Substitutions in a minibinder for a MerR family regulator

The starting design is a 63-residue minibinder with three helices, modelled with its first helix lying against a MerR family transcriptional regulator from Actinomycetes.

Target sequence: MRVGELSARTGVSVRSLRYYEEKGLLSPQRTSAGHRVYATADETRVVKIQNLLRAGFCSSVIQELLPALSEPNRNKQTLASSLAAARTRLESEKQSIEAELVALEQLGISLGLAPDMHVRSEDRSHDPTEIPPAVTFDHRDRRLR

Starting design: MPMTPREILDDFLIAIDLMANGDPERALAVAAEVLAAAGIRPSRRPSSRRDLRRYYRRYRRRL

This is the structural model for those sequences.
Amino acid sequence: MRVGELSARTGVSVRSLRYYEEKGLLSPQRTSAGHRVYATADETRVVKIQNLLRAGFCSSVIQELLPALSEPNRNKQTLASSLAAARTRLESEKQSIEAELVALEQLGISLGLAPDMHVRSEDRSHDPTEIPPAVTFDHRDRRLR
Amino acid sequence: MPMTPREILDDFLIAIDLMANGDPERALAVAAEVLAAAGIRPSRRPSSRRDLRRYYRRYRRRL
Repeated sequence: MRVGELSARTGVSVRSLRYYEEKGLLSPQRTSAGHRVYATADETRVVKIQNLLRAGFCSSVIQELLPALSEPNRNKQTLASSLAAARTRLESEKQSIEAELVALEQLGISLGLAPDMHVRSEDRSHDPTEIPPAVTFDHRDRRLR
Repeated sequence: MPMTPREILDDFLIAIDLMANGDPERALAVAAEVLAAAGIRPSRRPSSRRDLRRYYRRYRRRL
């Protein structure tokens, strides 16, 4: 299949597919006319690459992992180390998001949008300057519709 | 054809990876396109992988 069909099948942009090739994560074959041809295995590989990028792996690490995922018993130590690093990164991002949600909740309380909740007893931070994120989010972006 | 939210998320990850690989000029060019597609107007240009990850997380959270 050509790049446009691979893009449609995976939901990954042509830009991303070209980037994966550039980084050595995809290696399409060529026709006699020089056109890139992707196999069914490339579709599966693209999905794996996308999942690894979302998990916080950079392309150089993904390049190491893809062969190991084909033979997991032979490369268990490298795979385990890389998965552990990704888990730590994702847990850190989760914690950061949770902290942002707490700060948003505390802002609502300090603005009097919630019942008397003893905000000061937990030494909660007041957000002095970053209130405008709500303005940024609802004027130009897609609404929650 | 506007970018889908999934395409926006994936292209954010390209910009982050470019920054991690030491190609900040290209990372910022991709980031500018993606931020525009996401409807995000930063008060200052993102200049680091950490900046780009912040915008990525913020956009992902809206989905």

Binder L13, I14 and L18 form a hydrophobic strip, with L13 against target L53 and R54, I14 against R15, S16 and Y19, and L18 against Y19. Around them, binder R6 and D10 hydrogen bond to target Q50, D17 to Y19 and S59, and N21 to S59. Target R15 forms salt bridges with binder D11 and E33, and target E22 with binder R26.

All structures and binding changes here come from a prediction model, with nothing measured in the lab. Each design makes one substitution in the current lead, initially the starting design, and the substitution is carried forward only if predicted binding improves.

The first design changes R to P at position 57, and computed binding goes down sharply. This arginine in the binder's third helix has no consistent contact with the target, yet with proline the model cannot place the binder reliably. Proline lacks the backbone NH that a helix needs, so damage to the fold is a plausible cause.

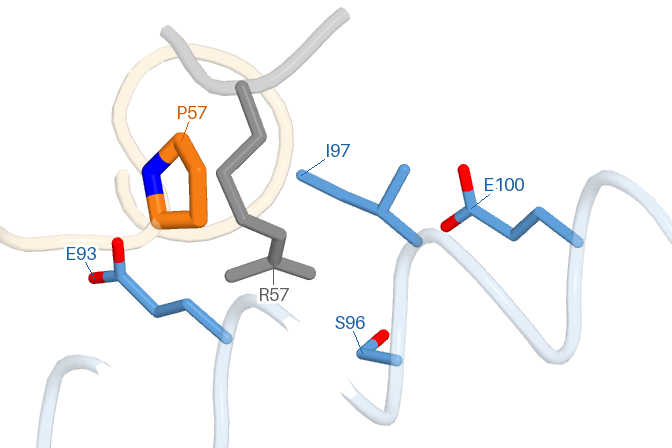
R to P at position 57, overlaid on the earlier pose near target E93, S96, I97 and E100, with the old side chain gray, the new one orange and target residues blue. These views use one predicted model apiece and draw its polar contacts as dashes; the text goes by what most predictions agree on, which may be fewer bonds.

With R to M at position 62, predicted binding is essentially unchanged. Neither side chain engages the target from this end of the third helix. The binder moves somewhat, its D10 gaining hydrogen bonds to target S13 while its R6 loses one to Q50, for no net benefit.

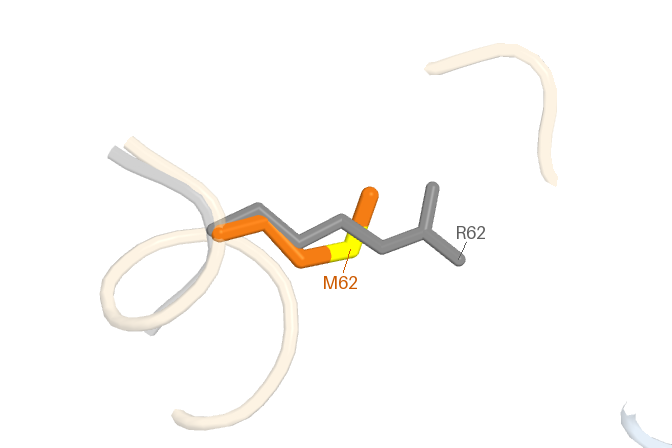
R to M at position 62, with no target residue near enough to draw.

D to V at position 17 is disfavored by the calculation. The aspartate, on the first helix, hydrogen bonds to target Y19 and to both the side chain and backbone of S59. Valine's side chain can do none of this, and the binder adopts a different pose, with V17 against target F57 and L69. The new hydrophobic contacts apparently cannot replace that polar anchor.

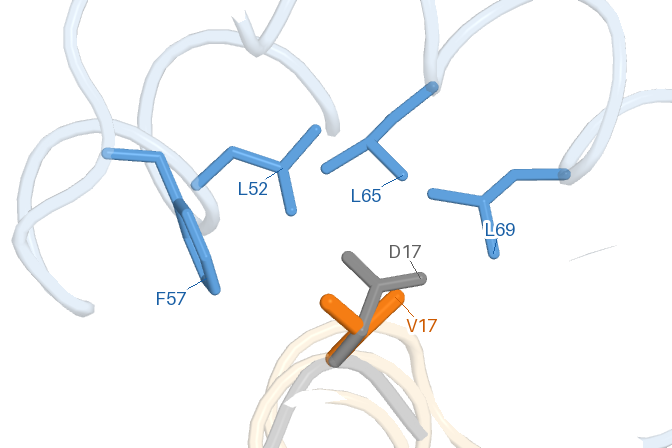
D to V at position 17 in the new pose, with target L52, F57, L65 and L69.

One helical turn along, N to E at position 21 makes computed binding go up. The asparagine hydrogen bonds to target S59, whereas the longer glutamate rests against C58 and S60 and bonds to the side chain and backbone of S60. A carboxylate suits the exposed backbone NH groups at the start of a helix, which may explain the gain, although binder R6 and D10 also find new hydrogen bonds as the complex adjusts. This design becomes the current lead.

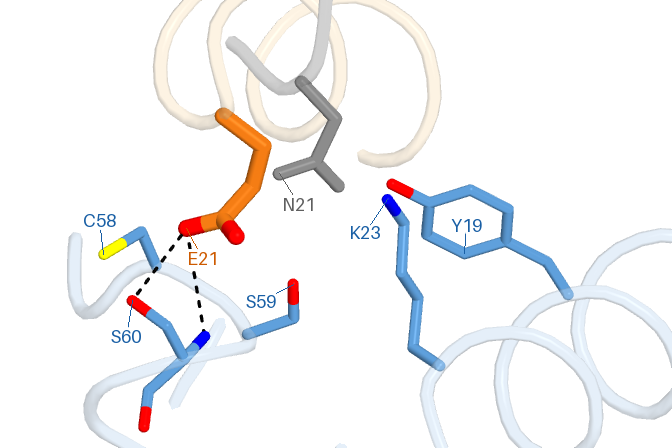
N to E at position 21, with target Y19, K23, C58, S59 and S60.

L to M at position 13 is expected to hurt. Leucine sits against target L53 and R54, while methionine only grazes L53, and binder D10 loses its hydrogen bond to Q50. Both side chains are hydrophobic, but the branched one seems to fill this spot better.

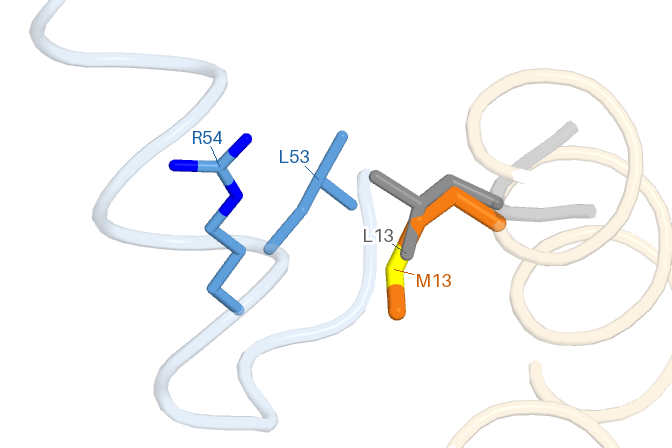
L to M at position 13, beside target L53 and R54.

Back at position 21, E to Y reduces predicted binding. Tyrosine lies against target K23, S59 and S60 but gives up the glutamate's hydrogen bonds to S60. Together with the asparagine result, this suggests that well-placed hydrogen bond acceptors matter more here than bulk. The current lead keeps E21.

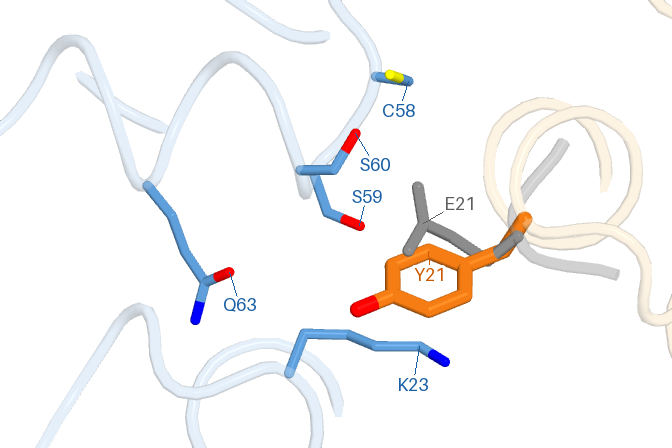
E to Y at position 21, with target K23, C58, S59, S60 and Q63.

E to P at position 7 is strongly disfavored by the calculation. In the current lead the glutamate only brushes target S13, and proline is similarly marginal against G11 and S13. The losses fall nearby, where binder D10 lets go of target S13 and D11 fits less closely against R15. Proline may distort the early part of the first helix, which positions both residues.

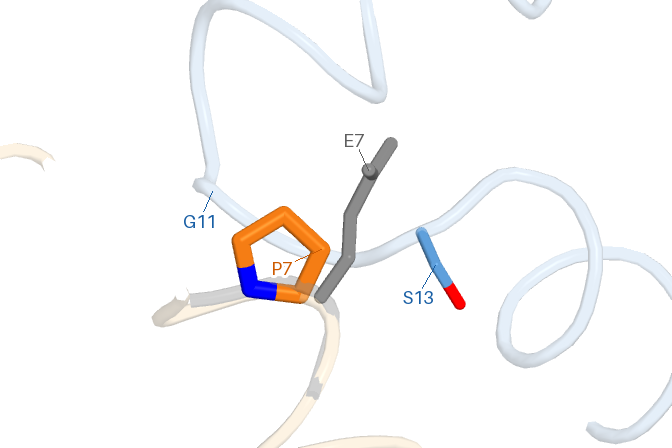
E to P at position 7 in the new pose, near target G11 and S13.

Changing R to A at position 60 leaves computed binding about level. Neither residue holds on to the target from this third-helix position, and alanine is comfortable in a helix, so there is probably little to lose.

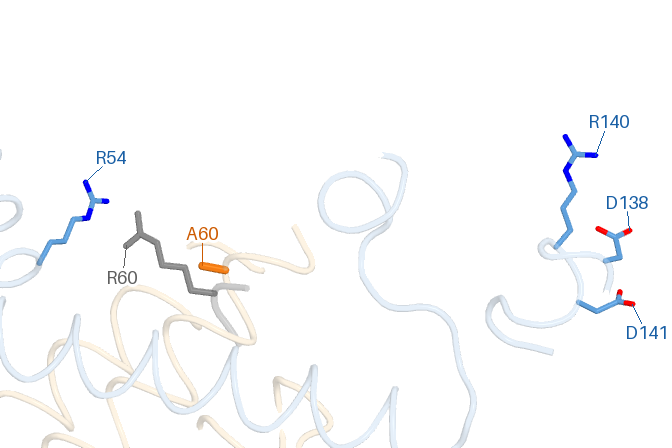
R to A at position 60, with target R54, D138, R140 and D141.

Next door, R to H at position 61 is neutral in the calculation. The binder settles a little differently, but histidine, like the arginine before it, finds no lasting partner on the target.

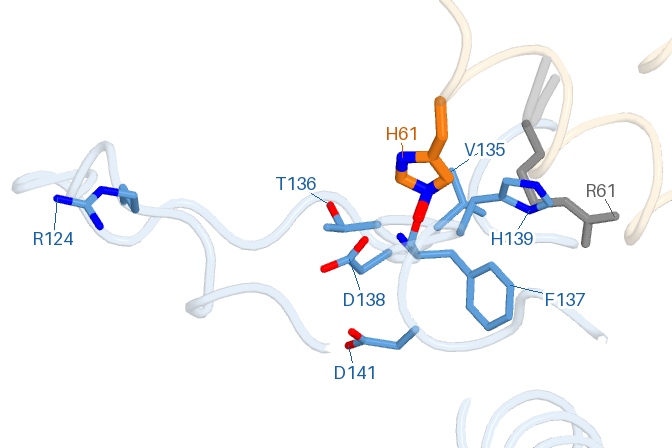
R to H at position 61, with target R124, V135, T136, F137, D138, H139 and D141.

For R to A at position 54, predicted binding hardly moves. This binder arginine is also on the third helix and has no regular target contact in the current lead, nor does the alanine. Its positive charge appears dispensable.

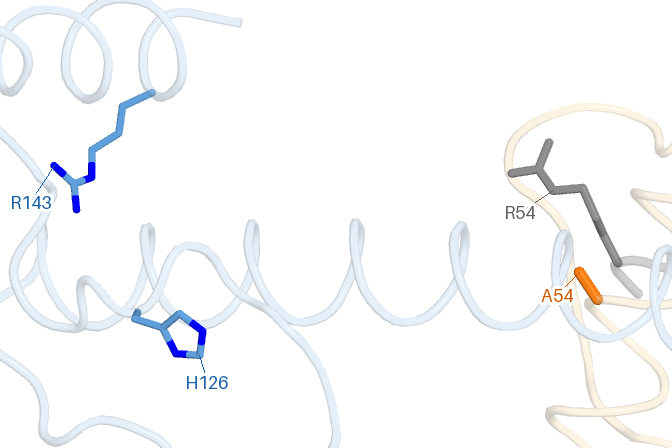
R to A at binder position 54, with target H126 and R143.

With E to Y at position 7, computed binding goes down. Where glutamate just reaches target S13, tyrosine presses against V12 and S13. Binder D10 also gains contact with V12, and binder R53 bonds to the backbone of target L53. These additions do not explain the decline, but they show that more contact need not mean a better prediction.

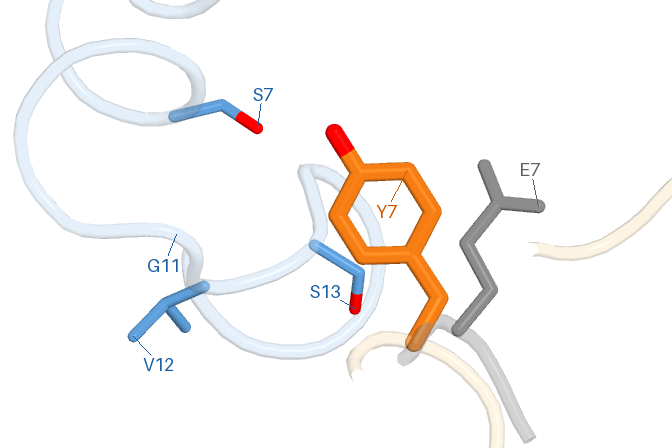
E to Y at position 7, with target S7, G11, V12 and S13.

L to F at position 18 reduces predicted binding. Both side chains lie against target Y19 from the first helix, so the contacts offer no clear explanation. The larger, flatter ring may simply fit less well than leucine.

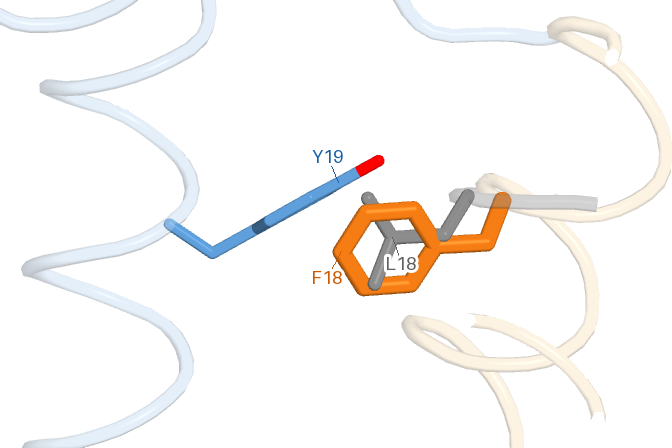
L to F at position 18, beside target Y19.

R to Q at position 6 is expected to make little difference. The arginine, early in the first helix, hydrogen bonds to the backbone of target G11 but sits near the like charge of target R54. Glutamine only skims G11, Q50 and R54, and binder D10 loses a hydrogen bond to S13. Relief from repulsion may offset the lost bonds.

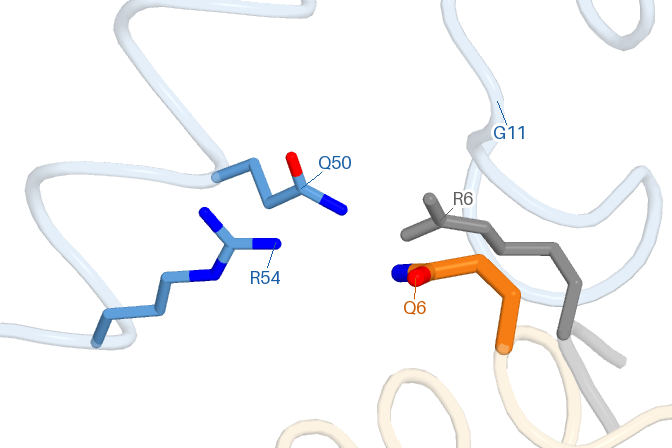
R to Q at position 6, with target G11, Q50 and R54.

D to S at position 11 is favored by the calculation. The aspartate's salt bridge with target R15 gives way to a hydrogen bond from serine to the same residue, while binder L13 loses contact with target L53 and I14 with S16. The contacts alone do not account for the gain. Possibly, with binder E33 available to balance R15, a small neutral partner fits better than another carboxylate. This design, carrying S11 and E21, becomes the current lead.

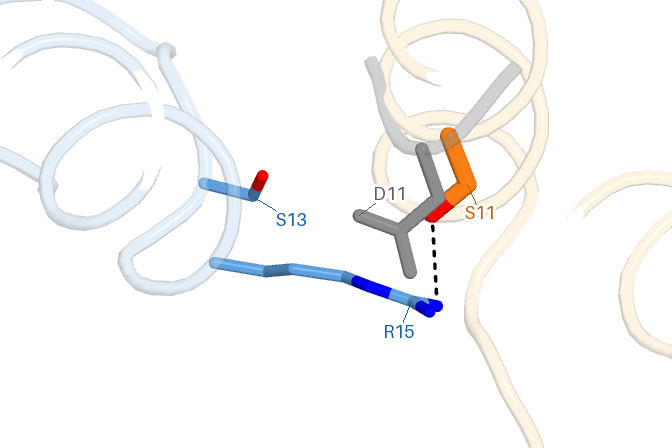
D to S at position 11, with target S13 and R15.

With L to Q at position 18, predicted binding falls steeply. Leucine covers part of target Y19, and with glutamine no dependable arrangement of the complex emerges. Given the phenylalanine result, this position seems to need both hydrophobic character and something close to leucine's shape.

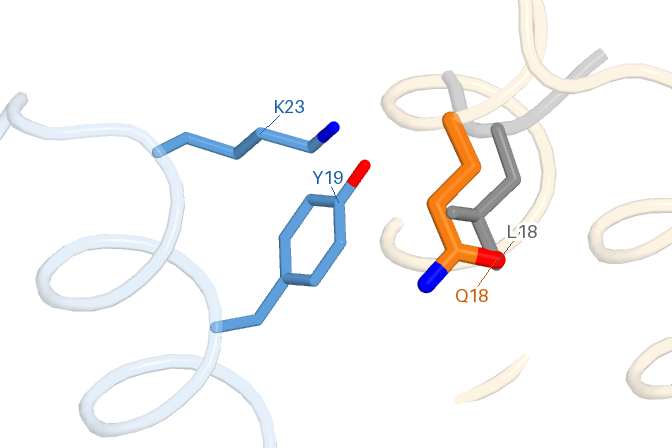
L to Q at position 18, overlaid on the earlier pose near target Y19 and K23.

R to E at position 26 is expected to hurt. From the second helix, the arginine forms a salt bridge with target E22, whereas glutamate finds no stable partner. Reversing the charge removes an attraction and may add repulsion, and a new contact between binder D10 and target S16 does not compensate.

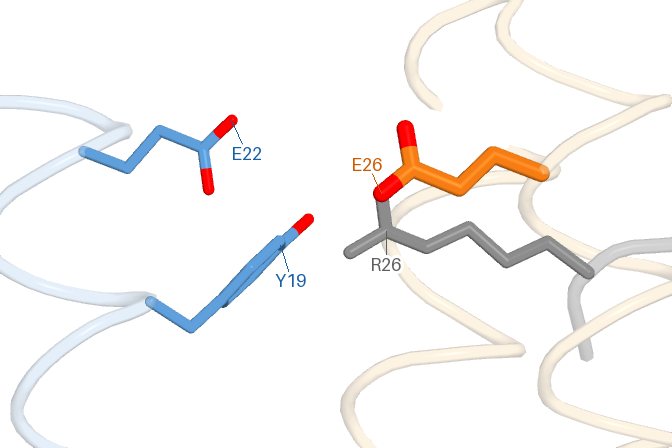
R to E at position 26, with target Y19 and E22.

Computed binding goes down with V to S at position 30. Both residues make only glancing contact with target R15, so the interface says little about why. Valine may help the second helix sit against the first, a job for which a small polar residue is less suited.

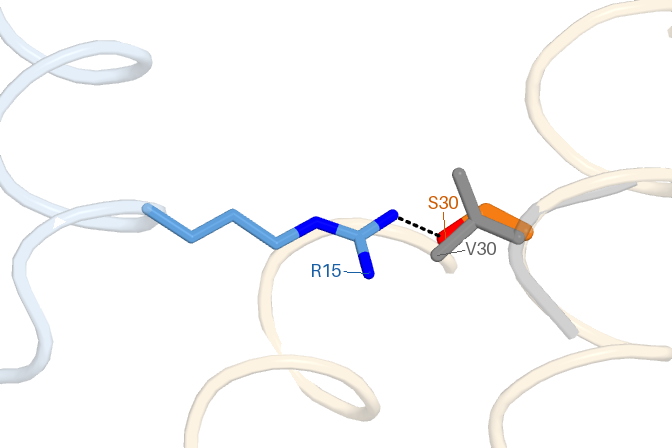
V to S at position 30 in the new pose, near target R15.

E to A at position 33 greatly reduces predicted binding. The glutamate on the second helix forms a salt bridge with target R15, and alanine makes no sustained contact. Binder S11 also loses its hydrogen bond to R15, and binder R57 its salt bridge with target E93, an interaction present in the current lead. E33 probably holds R15 in place and helps orient the whole binder.

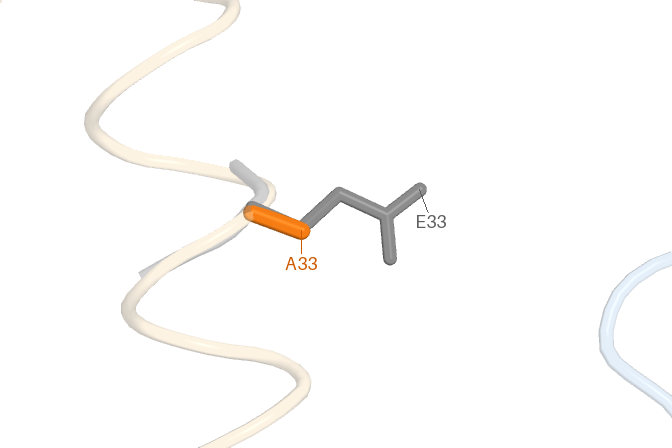
E to A at position 33 in the new pose, with no target residue in drawing range.

R to F at position 54 leaves predicted binding about the same. In the current lead this binder arginine forms a salt bridge with target E100. Phenylalanine instead meets target I131, while binder R50 takes over the pairing with E100. As with alanine earlier, this arginine seems replaceable, perhaps because the third helix has others nearby. The substitution is not kept.

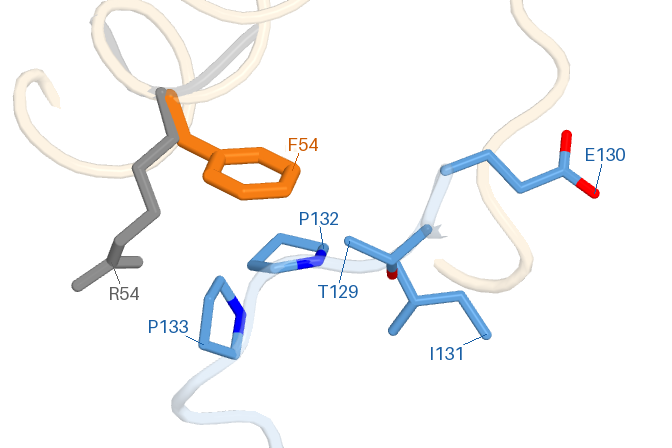
R to F at binder position 54, with target T129, E130, I131, P132 and P133.

The best design overall combines N to E at position 21 with D to S at position 11. Its predicted binding is far better than that of the starting design, and the model is confident in its interface.

Final design: MPMTPREILDSFLIAIDLMAEGDPERALAVAAEVLAAAGIRPSRRPSSRRDLRRYYRRYRRRL

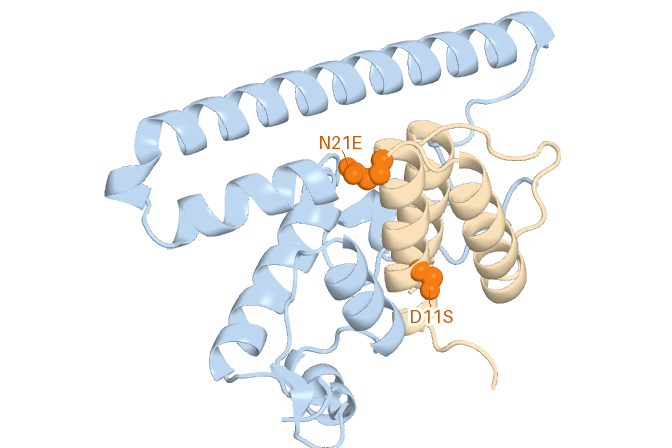
The final complex, with the target pale blue, the binder pale orange and the substituted side chains S11 and E21 as orange spheres.

The predictions favor a binder whose first helix presents a snug hydrophobic strip with precisely placed polar groups around it. Leucine is preferred at position 13, against target R54, and at position 18, against Y19, with I14 between them contacting R15 and Y19. Aspartate at 17 bonds to target Y19 and S59, and glutamate at 21 reaches S60. Binder D10 bonds to target S13 and Q50, though it was never substituted directly.

Target R15 is best served in the calculations by serine at binder position 11 and glutamate at 33, while target E22 calls for a positive partner at 26. The third helix adds salt bridges to target E93 and E100, but its arginines at 54, 60, 61 and 62 each tolerate replacement.

The predictions argue most strongly against proline at positions 7 and 57, polar glutamine at 18 and loss of the carboxylate at 33. They also disfavor aromatic rings at 7, 18 and 21, methionine at 13, valine at 17, a negative charge at 26 and serine in place of valine at 30.